# Side-chain requirements for a minibinder against a HEPN domain protein

A surface that mixes acidic, basic and nonpolar groups poses a difficult chemical problem. A binder must cover enough of it to hold on, while compensating every polar group that it deprives of water. The site examined here, on a HEPN domain-containing protein from Pseudomonadota, was a surface of this kind.

Target sequence, possibly a single domain of the protein: MSKGRKIAACLELAEGCAHDARLLIGAASRNAAYLASQAAEHIITAVATSEDIHIERKDAHQLDTIIRRLPPEHPDHAMLTSISFLEAYSTSYRYGTPTGRVPISPPMDRVAAALERIDTLITELRRHFAIEEGGGTARNVAPRR

Starting minibinder, 74 residues: SLSSDELSELIAEAARREARRLAGKSNWIVMEVVARILEKRGIPTREVRRAYLDMSEEQQERFREVRREIRAAA

Here is the predicted structure of the unmutated complex.
Amino acid sequence: MSKGRKIAACLELAEGCAHDARLLIGAASRNAAYLASQAAEHIITAVATSEDIHIERKDAHQLDTIIRRLPPEHPDHAMLTSISFLEAYSTSYRYGTPTGRVPISPPMDRVAAALERIDTLITELRRHFAIEEGGGTARNVAPRR
Amino acid sequence: SLSSDELSELIAEAARREARRLAGKSNWIVMEVVARILEKRGIPTREVRRAYLDMSEEQQERFREVRREIRAAA
């Protein structure tokens, strides 16, 4: 798969996760944080792919670790760092604790702020990589049903 | 018009000519600099960015080798 196609797919998946996370914020669902974490994983995978950094699937949730592998002068470094806290909401967050409790959710306004940064990153990365609009659905596919 | 191999080689050549400036820089910055250089030679920036992203595995490996060469020279 070409680098460009992989990046475009990651950004489309990130956009879908971010869209659904916003719906879940409106419903006060703790799962908004999980979907925001997935959007962040997809964005960070896209950036790493663009920088020729290979990420093993088992390590894809380690957002801060991956960001540290980026060149320090990467223009998105600060914004990616600002959403790296979302890694806390990807794996153990989905399960009960050993003591039978539900893991603590982040404030919804913090999730909403992170989603705004995620939208900015998707727009910027699509523009930078000359990826065609319509990233949410393929416009070259006949719309026929 | 230029083939993908010709564009790939022009990208690599531009990166080598700017080696000191680009050593240690992200691919993002390398491509911004290269695209600007090639735009001055009449190649649209969109074509340069698309050629970079659509590189074959062989072209990507050659570009990674250029990037390693640039870093080693710094």

All structures and effects came from computational prediction, and none was confirmed by experiment. Each mutant was made from, and compared with, the current lead, meaning the best design up to that point. The first lead was the starting design, which could not be placed on the target with confidence.

1. The first mutant combined R46K and R49W in helix 3 of the binder, where neither arginine had a reliably assigned partner. It came out behind in the prediction and was set aside. Its placement was also uncertain, so no contact could explain the effect of trading these arginines for a lysine and a bulky aromatic ring.

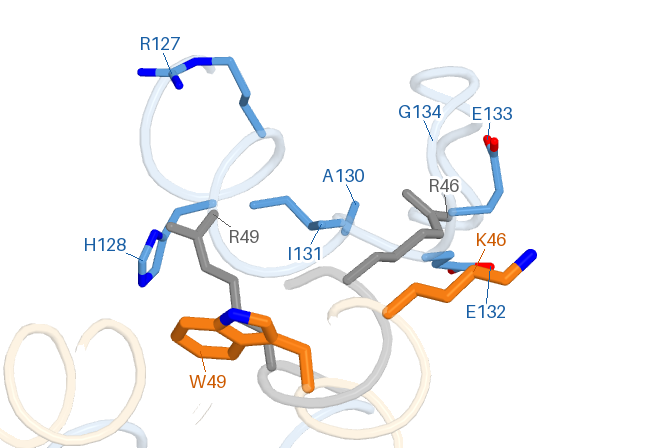
R46K and R49W near target R127, H128, A130 and E132, with old side chains in gray, new ones in orange and target residues in blue. The close-ups each come from a single predicted structure, whose polar contacts are dashed; the text follows the consensus of the predictions, so the two can differ.

2. S26N replaced a loop serine of the binder, whose contacts were likewise undefined, with a larger amide. The change was computed to be unfavorable, and the starting design remained the current lead. No dependable binding mode emerged to suggest a cause.

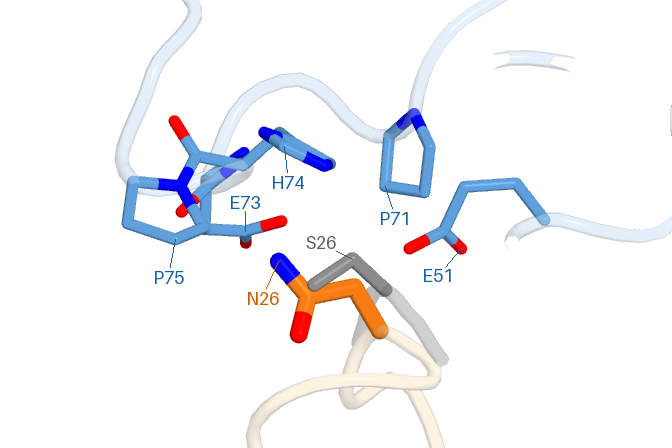
S26N beside target E51, P71, E73, H74 and P75.

3. W28K in helix 2 was paired with Y52W in helix 3, replacing aromatic residues with no established contacts. This mutant was predicted to bind better and became the current lead. It adopted a defined position, in which binder K28 formed salt bridges with target D76 and E124, lay against P75 and H128, and hydrogen-bonded through its backbone to E51. Binder W52 only grazed target K3. A flexible cation probably suited this acidic patch better than an indole, although the contributions of the two changes were not separated.

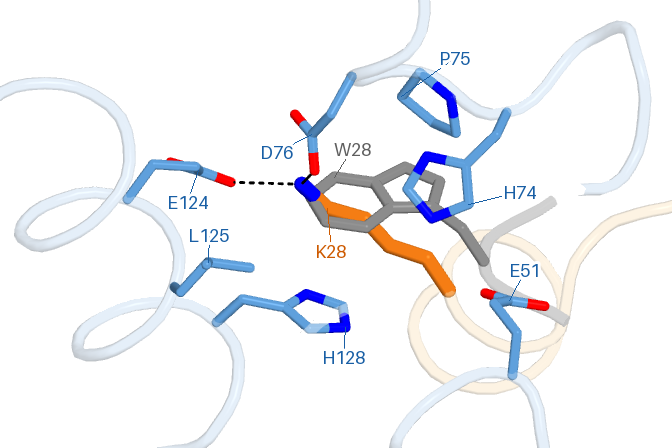
W28K among target E51, P75, D76, E124 and H128.

4. S1Y put an aromatic ring at the binder's amino terminus, where serine had made no lasting contact. The mutant was predicted to bind worse and was dropped. Y1 brushed target R145, binder K25 gained a salt bridge to target E73, and binder W52 settled against target K3, but binder K28 lost its salt bridge to target E124. That loss may have outweighed the gains.

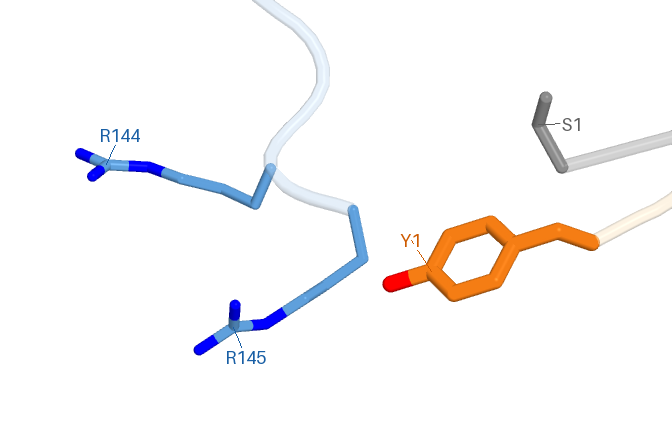
S1Y with target R144 and R145.

5. G42N added a side chain at a binder loop position that had no persistent contact with the target. The prediction was essentially unchanged, so glycine was retained. Asparagine found no steady partner either. Binder R49 gained a hydrogen bond to the backbone of target R127 while binder R50 lost its bond to that of A130, an exchange that may have been roughly even.

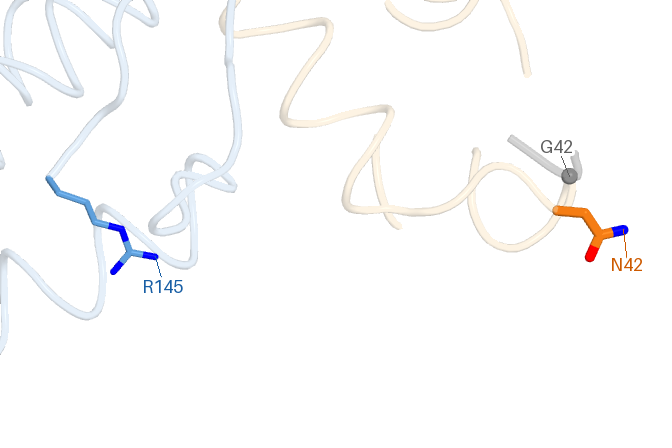
G42N with target R145.

6. S26Y enlarged the loop serine that, in the current lead, rested against target P71 and H74. This mutant came out far behind in the prediction. It could no longer be positioned reliably, which suggested that a phenol ring was too large for the space where this loop met the target.

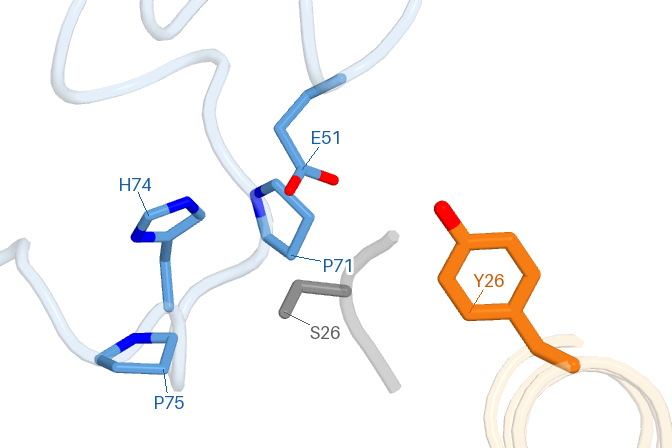
S26Y superimposed on the earlier design's pose, with target E51, P71, H74 and P75.

7. R50F and D54L made two charged positions in helix 3 hydrophobic. Binder R50 had hydrogen-bonded to the backbone of target A130, and D54 had lightly touched target S2 and G4. The pair was computed to be strongly unfavorable, and the binding mode became uncertain. Phenylalanine cannot reproduce the arginine's side-chain hydrogen bond, a plausible cause, though the leucine may also have contributed.

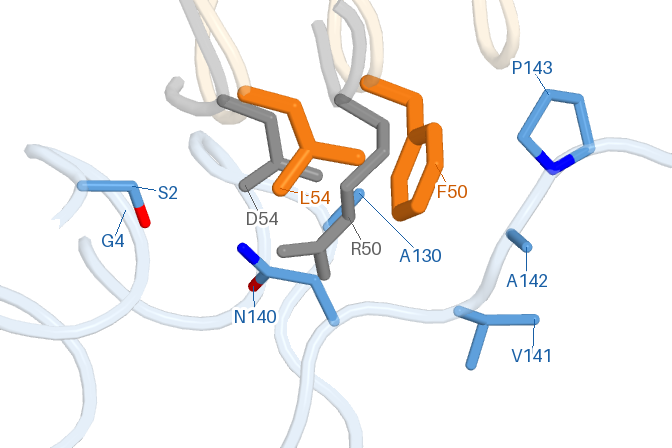
R50F and D54L near target S2, G4, A130 and N140.

8. P44W exchanged a binder loop proline, which had no regular target partner, for tryptophan. The mutant was predicted to bind much worse and lacked a trustworthy placement. The proline's contacts offered no explanation, but its rigid ring may have helped to shape the backbone leading into helix 3.

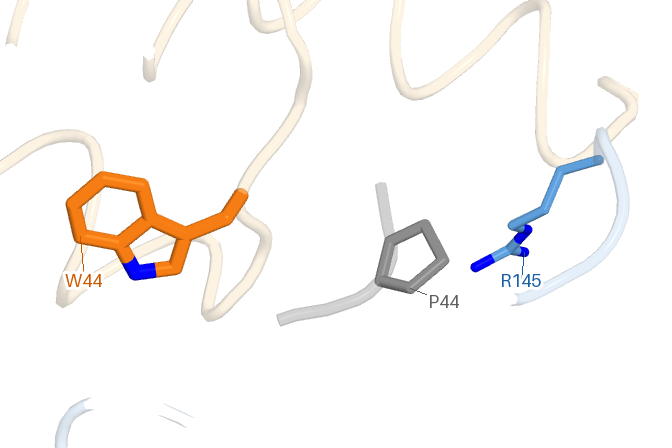
P44W overlaid on the earlier design's pose, with target R145.

9. K28L and L53E were introduced together. Binder K28 had paired with target D76 and E124, while L53 in helix 3 had nestled against target G4 and F129 and shared a main-chain hydrogen bond with G4. The prediction put this mutant far behind, with no well-defined complex. Removing a cation from an acidic patch and bringing a carboxylate to a nonpolar one were both likely to be costly, but their shares could not be told apart.

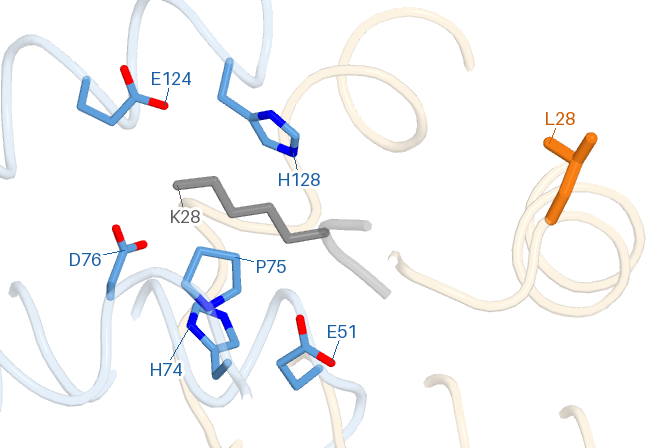
K28L mapped onto the earlier design's pose, with target E51, P75, D76, E124 and H128.

10. M31F placed a rigid ring in helix 2, where the flexible methionine had not consistently reached the target. The change was computed to be unfavorable and left the binder's position in doubt. No lost methionine contact accounted for this, though the ring may have disturbed the packing of the binder's own helices.

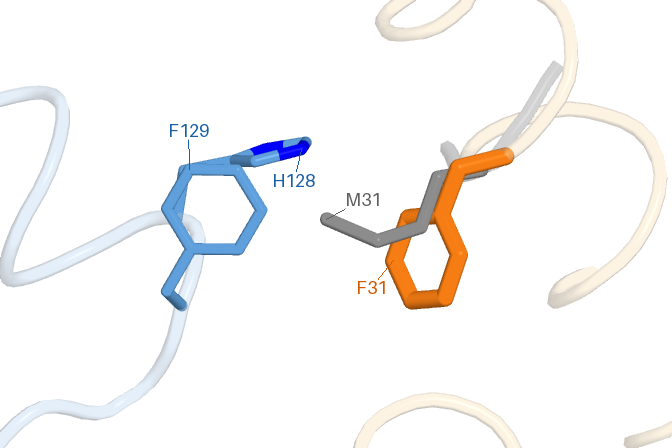
M31F near target H128 and F129.

11. R46S shortened a helix 3 arginine that had only skimmed target A130. The mutant came out about level in the prediction and was not adopted. Serine kept the same marginal contact, and binder K25 gained a salt bridge with target E73. A long cation at position 46 thus appeared dispensable in this background.

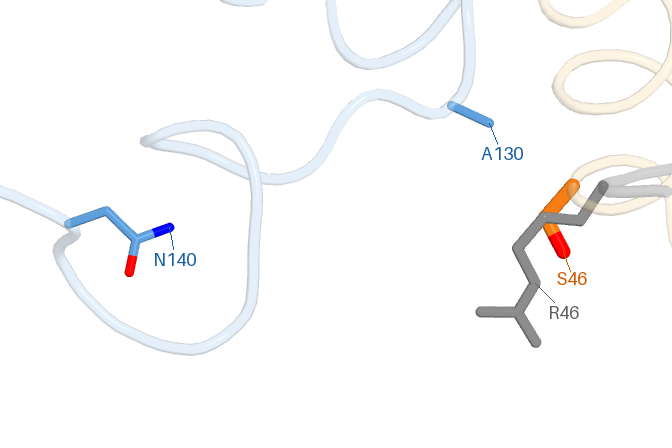
R46S with target A130 and N140.

12. S26H altered the serine lying against target P71 and H74, while D54K reversed a binder charge at the fringe of target S2 and G4. Much worse binding was predicted, and no reliable arrangement was found. The charge reversal could not be excluded as a cause, but asparagine, tyrosine and histidine at position 26 had now each accompanied a decline, consistent with a need for a small residue.

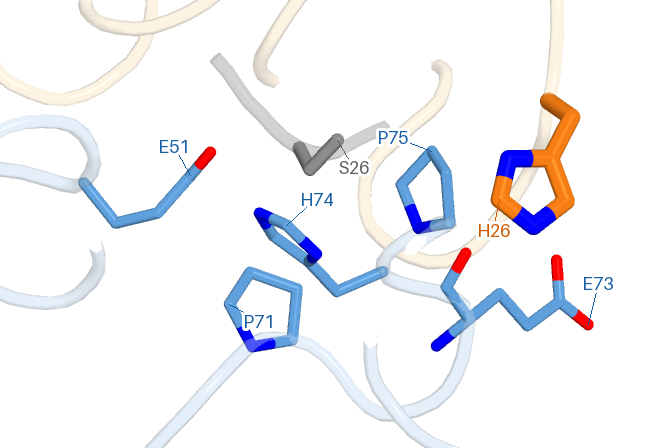
S26H set onto the earlier design's pose, with target E51, P71, E73, H74 and P75.

13. I29T replaced a helix 2 isoleucine, which had leaned on target P75, with a smaller, polar residue that is also β-branched. It came out far ahead in the prediction and was carried forward in the current lead. Binder T29 hydrogen-bonded to target E73, as did binder S26. Binder K28 also gained packing against target D76, although it now lay near the like-charged R127. The hydroxyl probably supplied a partner for the E73 carboxylate that isoleucine could not, and may have helped the neighboring residues to seat.

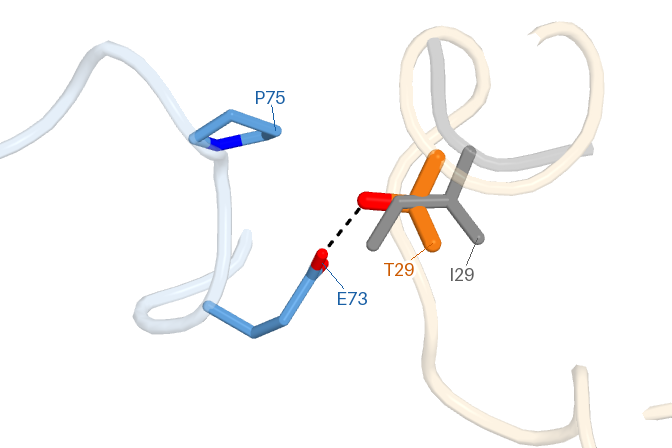
I29T with target E73 and P75.

14. K25H and L53A changed a loop lysine that had lain along target E73 and the leucine that had covered target G4, F129 and I131. The combination was computed to be highly unfavorable, and the binder lost its defined position. Alanine was probably too short to fill the nonpolar patch. This agreed with the mutant containing L53E, although neither tested position 53 alone.

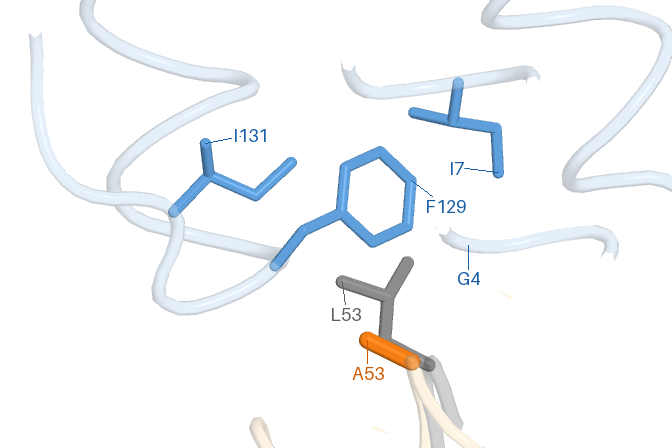
L53A superimposed on the earlier design's pose, with target G4, I7, F129 and I131.

15. T45E introduced an acid at the start of helix 3, where threonine had made no sustained target contact. Predicted to bind better, this mutant became the current lead. The glutamate had no steady partner on the target either, but binder R49 gained a hydrogen bond to the backbone of target H128, and binder W52 lost its packing against target S50. The benefit was presumably indirect, perhaps because a negative charge near a helix's amino terminus tends to stabilize it.

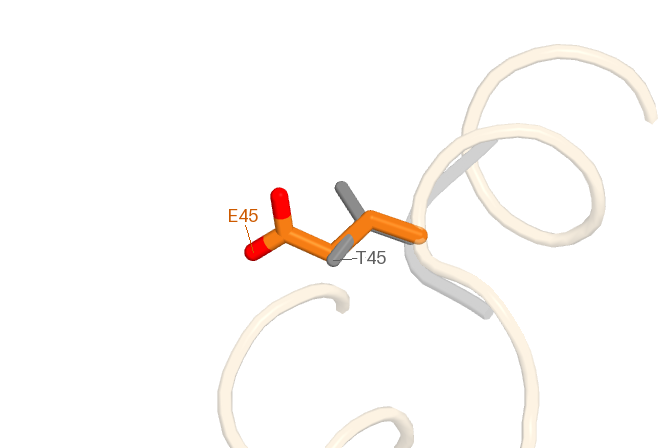
T45E, with no target residue near enough to be drawn.

16. M31R was combined with R49I. Binder M31 had made glancing contact with target H128, whereas R49 had stretched across H128 and F129 and hydrogen-bonded to the H128 backbone, despite the nearby positive charge of target R127. The mutant fell far behind in the prediction and could not be confidently placed. Isoleucine lacks both the reach and the hydrogen-bond donors of arginine, which may explain the decline, though the new charge at position 31 could also have been responsible.

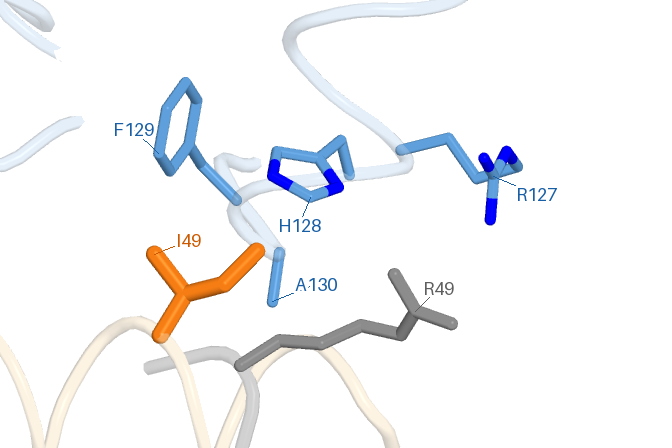
R49I overlaid on the earlier design's pose, with target R127, H128, F129 and A130.

17. K25S and Q60S trimmed long binder side chains, one in a loop against target E73 and the other in helix 4 against target K3. The pair was computed to be unfavorable and was not kept. Both serines retained only faint contact with those partners, suggesting that side-chain length was useful at one or both positions.

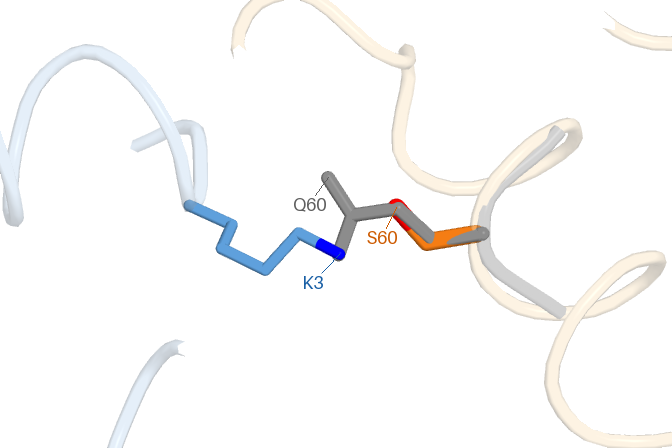
Q60S with target K3.

18. R50N substituted a short amide for the helix 3 arginine that had hydrogen-bonded to the backbone of target A130. The mutant was predicted to bind worse, and the current lead stood. N50 scarcely reached target F129 and A130, and binder R49 lost its packing on target H128. Together with the mutant containing R50F, this suggested that the position needed length as well as a hydrogen-bond donor.

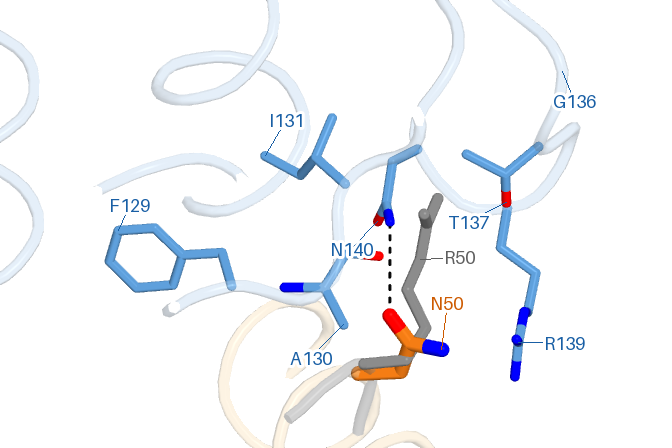
R50N near target F129, A130, I131 and N140.

The best design overall was mutant 15, which carried W28K, I29T, T45E and Y52W. It was predicted to bind far better than the starting design, and its interface was modelled with confidence.

Final sequence: SLSSDELSELIAEAARREARRLAGKSNKTVMEVVARILEKRGIPEREVRRAWLDMSEEQQERFREVRREIRAAA

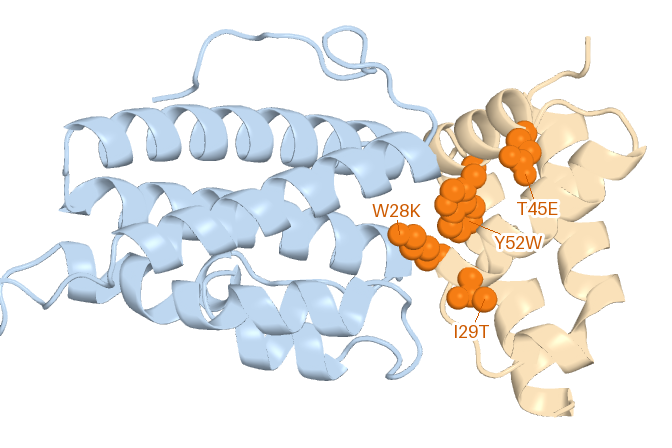
The whole final complex, with the target in pale blue, the binder in pale orange and side chains that differ from the start as orange spheres.

The predictions favored a binder that met the target's acidic region with a polar loop and the beginning of helix 2. The clearest preference was for threonine at position 29, hydrogen-bonding to target E73. Beside it, a small serine at 26 fitted against target P71 and H74 and also bonded to E73, while a lysine at 28 reached target D76 and E124. In the final model, binder N27 hydrogen-bonded to target S50, E51 and D52, and binder E32 and R64 formed salt bridges with target R127 and D52, respectively, although these binder positions were never varied.

Along helix 3, the favored residues were a leucine at 53 against target G4, I7, F129 and I131, and long arginines at 49 and 50 donating hydrogen bonds to the target backbone at H128 and A130. Tryptophan at 52 added packing on target F129, and long side chains at 25 and 60 extended the interface elsewhere. Of these positions, only 50 was changed on its own. Glutamate at 45 was favored despite making no steady contact. The predictions argued against enlarging position 26 or shortening position 50 and, less directly, against removing the charge at 28 or 49 or making 53 small or acidic. They also disfavored aromatic replacements at 1, 31 and 44, so a position with little target contact could not be assumed free to vary.